# Side-chain swaps in a minibinder for a TipAS domain

An arginine on a target helix stands out at this site, offering a binder hydrogen bonds, a salt bridge and a long side chain to lean on. The target is the TipAS antibiotic-recognition domain-containing protein of Phytohabitans houttuyneae, possibly just one domain of it.

Target sequence: MLEVDEWWAGLTEAERELALRHRDDDPLHAEVVRQLYTPGAMWGEPARNGRGVDRWHWAPEVRDFLAGGCE

Starting 78-residue minibinder: SYYAFEFKNGAKIVLDENGTVVVMDPNDKFYMFDLSKEILKELLKNRKKMRARLVKVVKREFPDEPDLQETFKDYPNQ

Here is the predicted structure of the unmutated complex.
């Protein structure tokens, strides 16, 4: 299970800025996923043919954290 | 817990404790698959060889993906 506070604390300042800049994205931009992917922080929808990932999304608890719980 | 392997060409492979593998190629293409429990157990037995073995597993999983095959075509020897 992801501990959102620990995930956040483990990010660099640049990574935190990136997460906040993209907190409302749905789906997530590929650059955001590449830089911030941690199991449990994001989830990916499988492509229809099963070979890749079509869309990435913030985990609900991370989305809630970025929306206003990070004070 | 998870393992993350970064490669000089910008590729990245992440393996989680449940055997889910996410592969990020240098051009921001993403691939995902689950390892069998047998393969996961074998990988965990020898963490020193895990990177190389995981690359082989990834290449075997996606034999018809030329970008992925090219990404991992060489093995660093220096």
């Amino acid at each position: 299970m992801l501990e959102v506070d620990e995930w956040w604390a483990g990010l660099t300042e640049a990574e935190r800025e990136l997460a906040l800049r993209h907190r409302d994205d749905d789906p997530l931009h590929a650059e955001v996923v590449r830089q911030l992917y941690t199991p449990g922080a994001m989830w990916g929808e499988p492509a229809r043919n099963g070979r890749g990932v079509d869309r990435w999304h913030w985990a609900p608890e991370v989305r809630d954290f970025l929306a206003g719980g990070c004070e | 817990s998870y393992y993350a392997f970064e490669f000089k060409n910008g590729a990245k492979i992440v393996l989680d404790e449940n055997g889910t593998v996410v592969v990020m190629d240098p051009n921001d293409k993403f691939y995902m698959f689950d390892l069998s429990k047998e393969i996961l157990k074998e990988l965990l037995k020898n963490r020193k060889k895990m990177r190389a073995r995981l690359v082989k597993v990834v290449k075997r999983e996606f034999p018809d993906e030329p970008d992925l095959q090219e990404t991992f075509k060489d093995y660093p020897n220096q």

All structures and binding effects here are computed, not measured. Each mutant is compared with the parent sequence, the best design so far. Swaps are always in the binder, and target residues are labelled as such.

## N77→S

Problem: Loop residue N77 has no steady target contact. Should I expect N77→S to leave binding intact, or change it?

Solution: Leave it about intact, by prediction. Serine makes no lasting contact either, and the parent sequence stays.

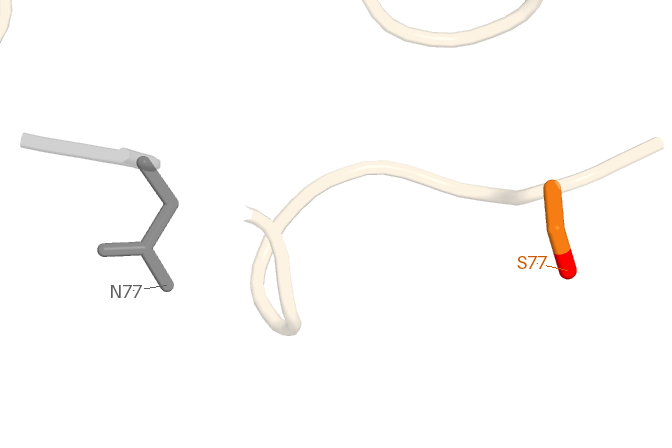
N77→S, with the old binder overlaid on the new pose and no target residue nearby; old side chains are gray, new ones orange and target residues, where drawn, blue. In every panel, a dashed line is a polar contact in that particular model; the text counts only contacts that most of the models share.

## V14→I/F30→V

Problem: V14, on strand 2, rests against target Y37 and P39. F30, on strand 4, contacts target A30, V33 and W56 and shares a backbone hydrogen bond with target V53. Is binding impaired by V14→I/F30→V?

Solution: Yes, predicted binding is severely impaired, and no reliable pose emerges. Valine may be too small to replace the ring, though isoleucine could also crowd its neighbours.

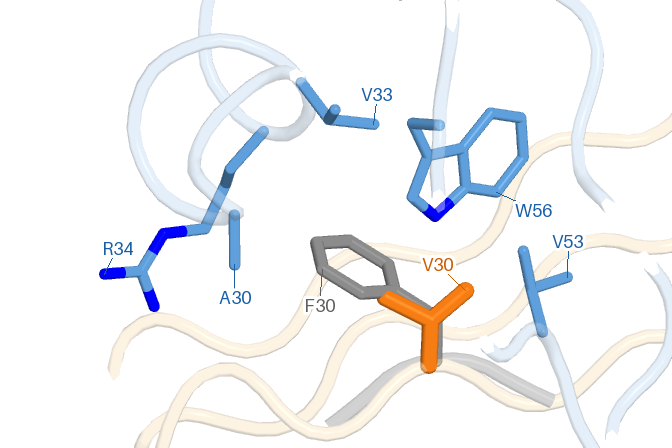
F30→V with target A30, V33, R34, V53 and W56.

## E61→V/F62→V

Problem: E61, on helix 2, and loop residue F62 both graze target R51. How does E61→V/F62→V alter recognition of the target?

Solution: Predicted recognition is essentially unchanged. Neither valine holds a contact, suggesting that those glancing touches contribute little at this stage.

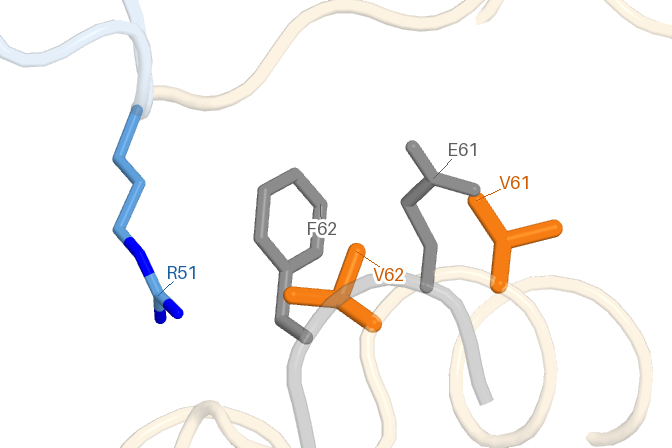
E61→V/F62→V with target R51.

## D16→M

Problem: D16, on strand 2, lies against target P39. Should I expect D16→M to preserve binding, or change it?

Solution: Change it, for the worse, in the prediction. The mutant cannot be placed with confidence; perhaps a long side chain fits poorly beside the proline.

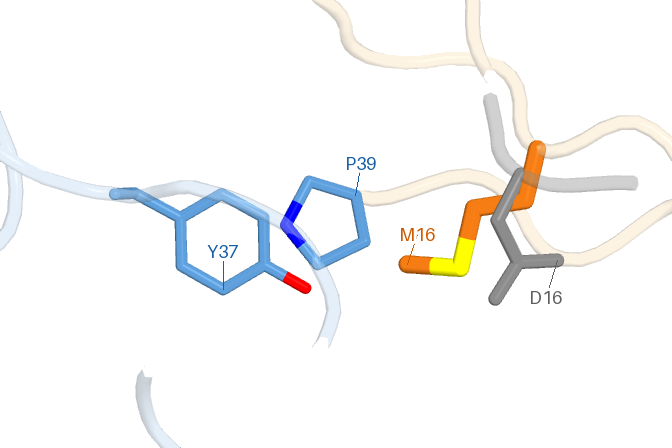
D16→M with target Y37 and P39.

## P26→K/F62→Y

Problem: In the binder's loops, P26 brushes target R34 and F62 brushes target R51. Is binding impaired by P26→K/F62→Y?

Solution: No, predicted binding is roughly preserved. Lysine still skims target R34 and tyrosine has no steady contact, so both seem peripheral here.

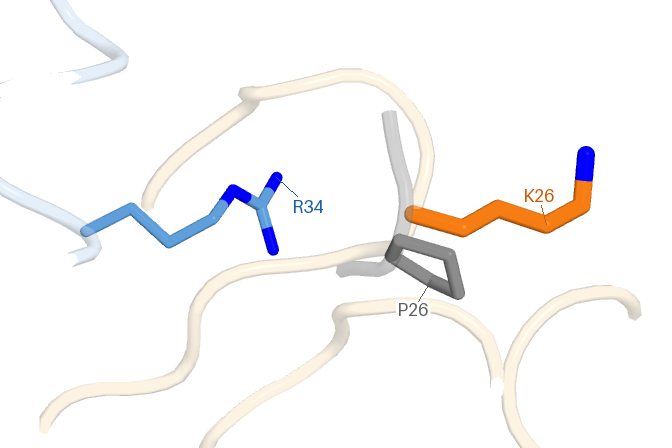
P26→K with target R34.

## A4→V/K48→E

Problem: Neither A4, on strand 1, nor K48, on helix 2, steadily touches the target. How does A4→V/K48→E alter recognition?

Solution: Predicted recognition improves, and both swaps are carried forward. Neither new residue engages the target, but binder E61 now packs against target R51 and forms a salt bridge with it. Either swap might subtly reposition helix 2.

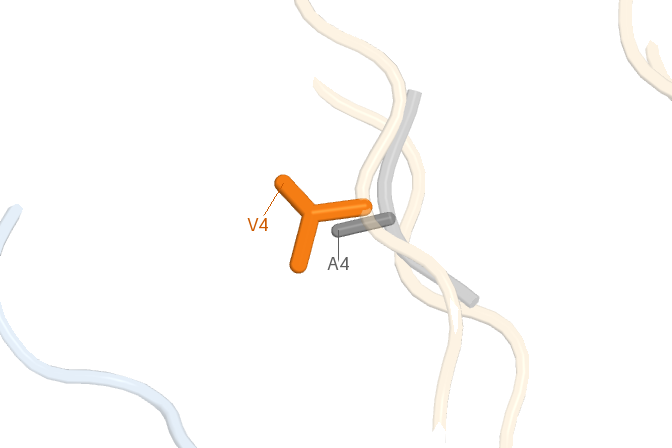
A4→V, with no target residue close enough to draw.

## F62→H

Problem: In the new parent sequence, loop residue F62 leans on target R51. Should I expect F62→H to leave binding intact?

Solution: No, expect a change for the worse. Histidine loses the contact and the pose shifts. Binder F30 reaches target R34 and binder Y31 reaches target R51 and G52. However, target R34 loses its bonds to binder D25 and D28, and target R51 its hydrogen bond to binder E61's backbone. Phenylalanine, replaceable earlier, may now help hold the pose.

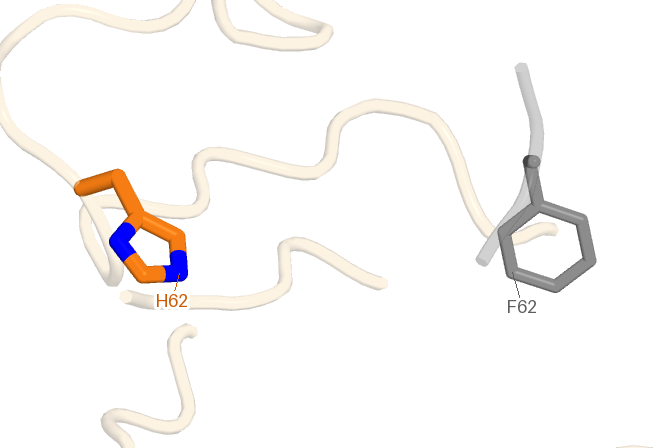
F62→H, with the old binder overlaid on the new pose and no target residue nearby.

## P26→G/A52→D

Problem: Loop residue P26 grazes target R34, while A52, on helix 2, has no steady contact. Is binding impaired by P26→G/A52→D?

Solution: No, modelled binding is about the same. Neither replacement holds onto the target, and the loop apparently tolerates glycine's flexibility.

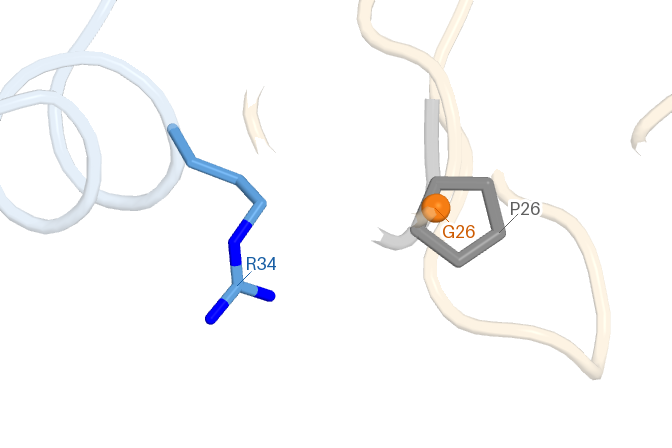
P26→G with target R34.

## V22→L/F30→V

Problem: V22, on strand 3, sits against target Y37 and W56, while F30 covers target A30, V33 and W56. How does V22→L/F30→V alter recognition?

Solution: Predicted recognition worsens sharply, leaving no dependable pose. Suspicion again falls on losing the aromatic ring, but leucine could also disturb this hydrophobic patch.

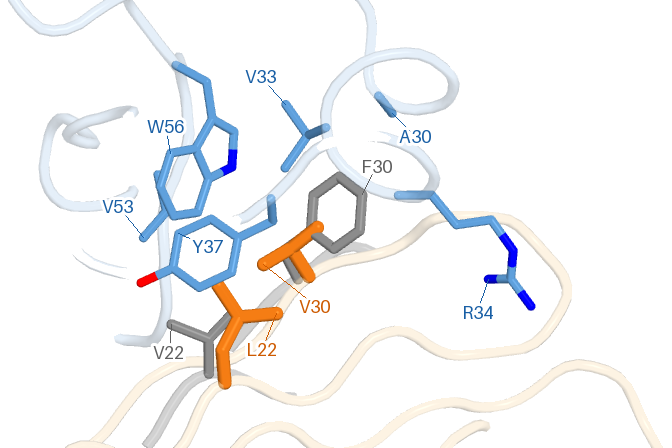
V22→L/F30→V with target A30, V33, R34, Y37, V53 and W56.

## M24→E/E61→H

Problem: M24, on strand 3, lies along target R34 and Y37. E61 holds target R51 through packing, a salt bridge and a backbone hydrogen bond. Should I expect M24→E/E61→H to change binding?

Solution: Yes, expect it to be far worse. No convincing complex forms. Burying a charge at position 24, removing one at 61, or both could be responsible.

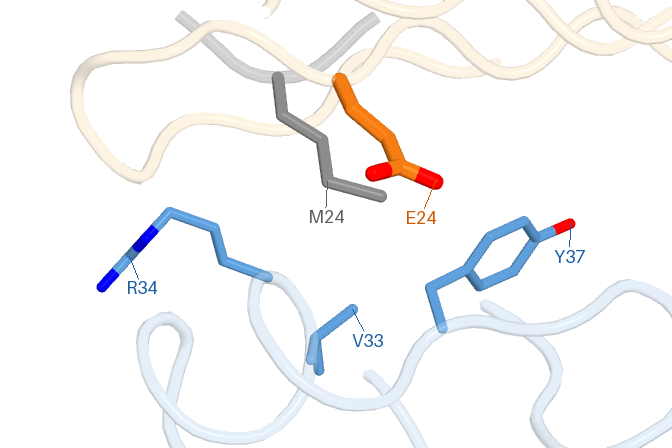
M24→E with target V33, R34 and Y37.

## M32→E

Problem: M32, on strand 4, rests on target V53. Is binding impaired by M32→E?

Solution: Not at all; predicted binding is enhanced, and the swap is kept. Glutamate only skims target G44 and V53, while binder F30 gains contact with target R34. A negative charge may suit the neighbourhood of target R51, although no new salt bridge appears.

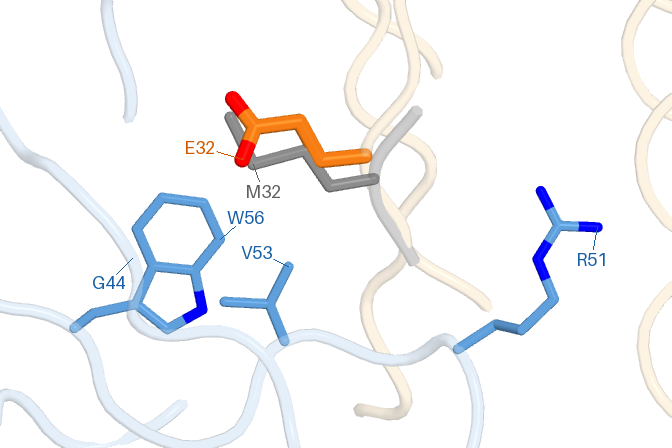
M32→E with target G44, R51, V53 and W56.

## D16→K

Problem: D16 still adjoins target P39. How does D16→K alter recognition?

Solution: Computed recognition worsens greatly, with no trustworthy pose. Together with the methionine result, this suggests a preference for a short or acidic side chain, with charge reversal especially costly.

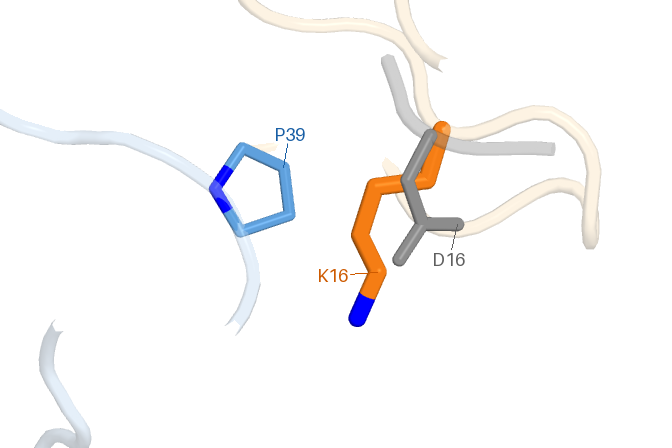
D16→K with target P39.

## D25→Q/E65→D

Problem: D25, on strand 3, hydrogen-bonds through its backbone to target R34, and loop residue E65 brushes target R51. Should I expect D25→Q/E65→D to leave binding intact?

Solution: No, predicted binding worsens. Glutamine keeps the backbone bond, but binder D65 has no steady contact and binder E61 loses its salt bridge to target R51. The shorter acid may unsettle that region, though neither swap is tested alone.

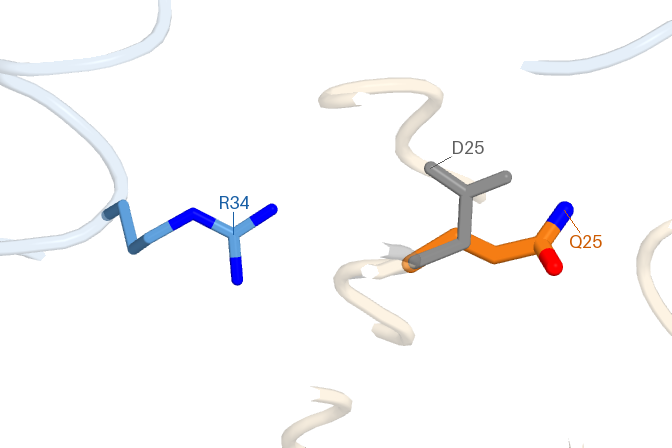
D25→Q with target R34.

## D25→L

Problem: D25 meets target R34 through its backbone. Is binding impaired by D25→L?

Solution: Not at all; it is predicted to improve, and leucine joins the parent sequence. The backbone bond survives, as it needs no acidic side chain. Binder Y31 gains contact with target R51, while binder F30 leaves target R34. Leucine may favor the local strand shape more than aspartate does.

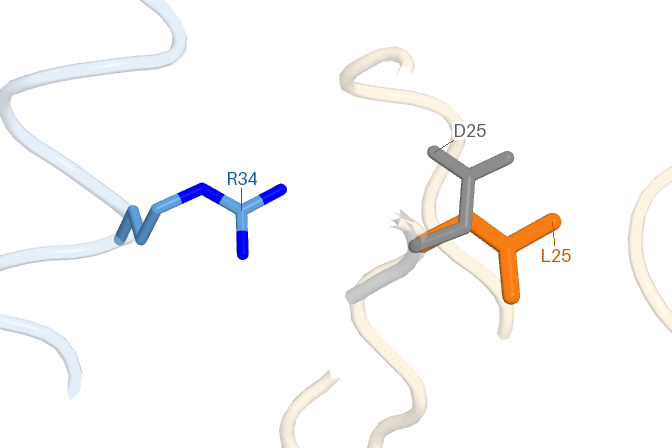
D25→L with target R34.

## F30→L/K73→E

Problem: F30 nestles among target A30, V33 and W56, whereas loop residue K73 has no steady contact. How does F30→L/K73→E alter recognition?

Solution: Modelled recognition becomes far worse, and the pose is uncertain. Leucine is hydrophobic but probably cannot match the ring's broad face, although a role for K73→E is not excluded.

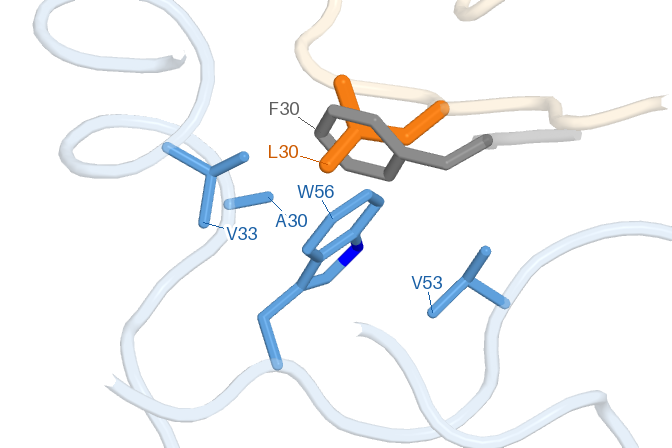
F30→L with target A30, V33, V53 and W56.

## I13→L/V58→I

Problem: I13, on strand 2, and V58, on helix 2, lack lasting target contacts. Should I expect I13→L/V58→I to leave binding intact, or change it?

Solution: Change it, for the better, by prediction, and both swaps are retained. Neither new residue engages the target, so the contacts do not explain the gain.

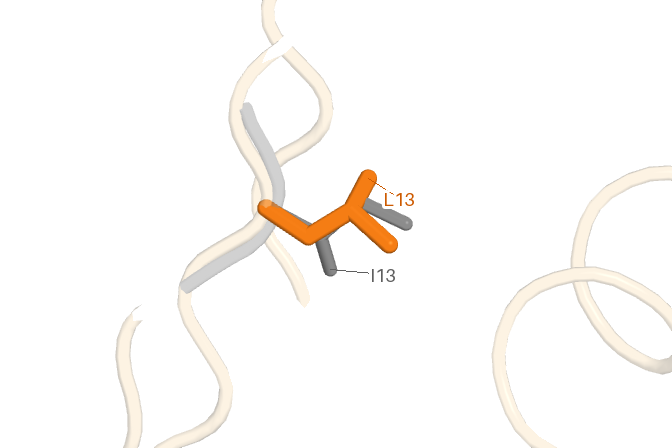
I13→L, with no target residue close enough to draw.

## D28→N/Y31→L

Problem: On strand 4, D28 touches target A30 and forms a salt bridge with target R34, while Y31 lies on target R51 and G52. Is binding impaired by D28→N/Y31→L?

Solution: Yes, predicted binding is impaired. Asparagine still touches target A30 but trades the salt bridge for hydrogen bonds to target E31 and R34. Leucine only grazes tyrosine's former partners, and binder E65 stops packing against target R51. Lost charge pairing and looser packing may both matter.

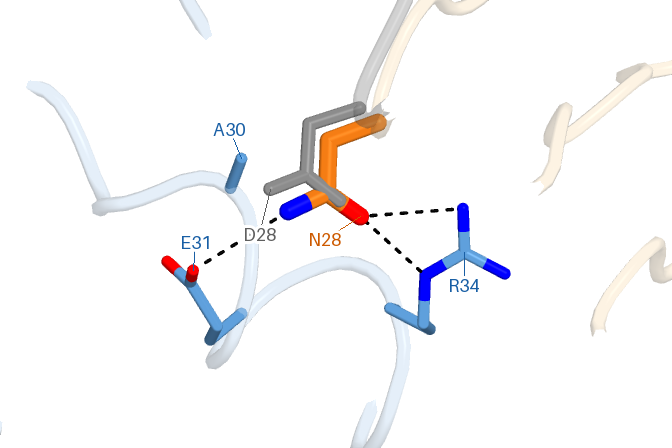
D28→N with target A30, E31 and R34.

## M24→K/K29→T

Problem: M24 presses against target R34 and Y37, while K29, on strand 4, has no steady contact. How does M24→K/K29→T alter recognition?

Solution: Predicted recognition worsens drastically, without a reliable pose. Lysine beside the target's arginine is the likelier cause, since their charges repel.

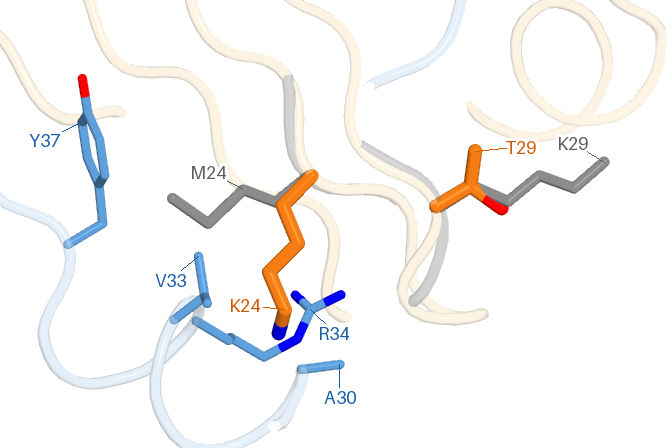
M24→K/K29→T, laid onto the earlier design's pose, with target A30, V33, R34 and Y37.

## D28→I/F30→L

Problem: D28 touches target A30 and pairs with target R34. F30 contacts target A30, V33 and W56 and bonds to the backbone of target V53. Should I expect D28→I/F30→L to change binding?

Solution: Yes, expect it to be far worse. Both replacements keep their packing partners, but the salt bridge and backbone bond vanish. Binder L25 also loses its bond to target R34, and binder Y31 leaves target R51 and G52. Hydrophobic contact alone seems insufficient to align this strand.

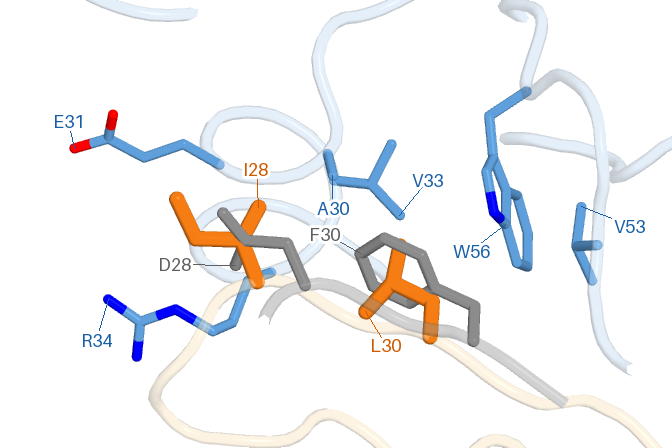
D28→I/F30→L with target A30, E31, V33, R34, V53 and W56.

## What this target wants

The best design carries A4→V/I13→L/D25→L/M32→E/K48→E/V58→I. It is predicted to bind far better than the start, with a confidently modelled interface.

Final sequence: SYYVFEFKNGAKLVLDENGTVVVMLPNDKFYEFDLSKEILKELLKNREKMRARLVKVIKREFPDEPDLQETFKDYPNQ

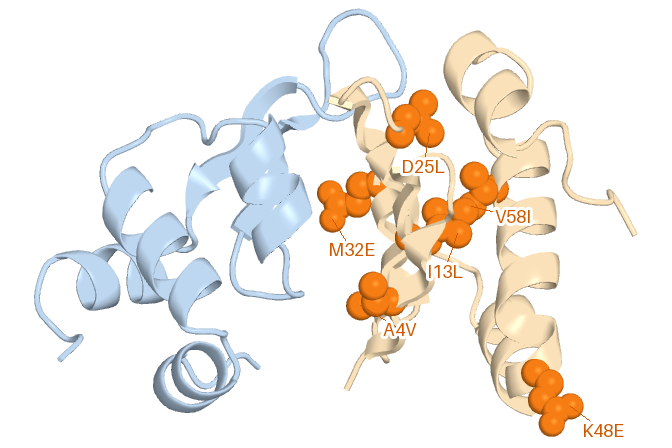
The final complex, with the target pale blue, the binder pale orange and side chains that differ from the start as orange spheres.

The predictions favor a hydrophobic sheet face, with phenylalanine at binder position 30 against target A30, V33 and W56, and methionine at 24 against target R34 and Y37. Binder Y2, V14 and V22 extend this surface across target Y37, T38, P39 and W56. Every mutant that shrinks position 30 or charges position 24 fares far worse, although each carries a second swap.

They also favor engaging both target arginines. Target R34 takes a salt bridge from binder D28 and hydrogen bonds from binder G10, K12 and L25. Target R51 takes a salt bridge from binder E61, with packing from binder Y31, F62 and E65.

Elsewhere in the binder, the predictions prefer leucine to aspartate at 25, glutamate to methionine at 32, and aspartate at 16. They argue against long or positive side chains at 16, histidine at 62 once that position packs against the target, and swaps that cost either arginine its salt bridge.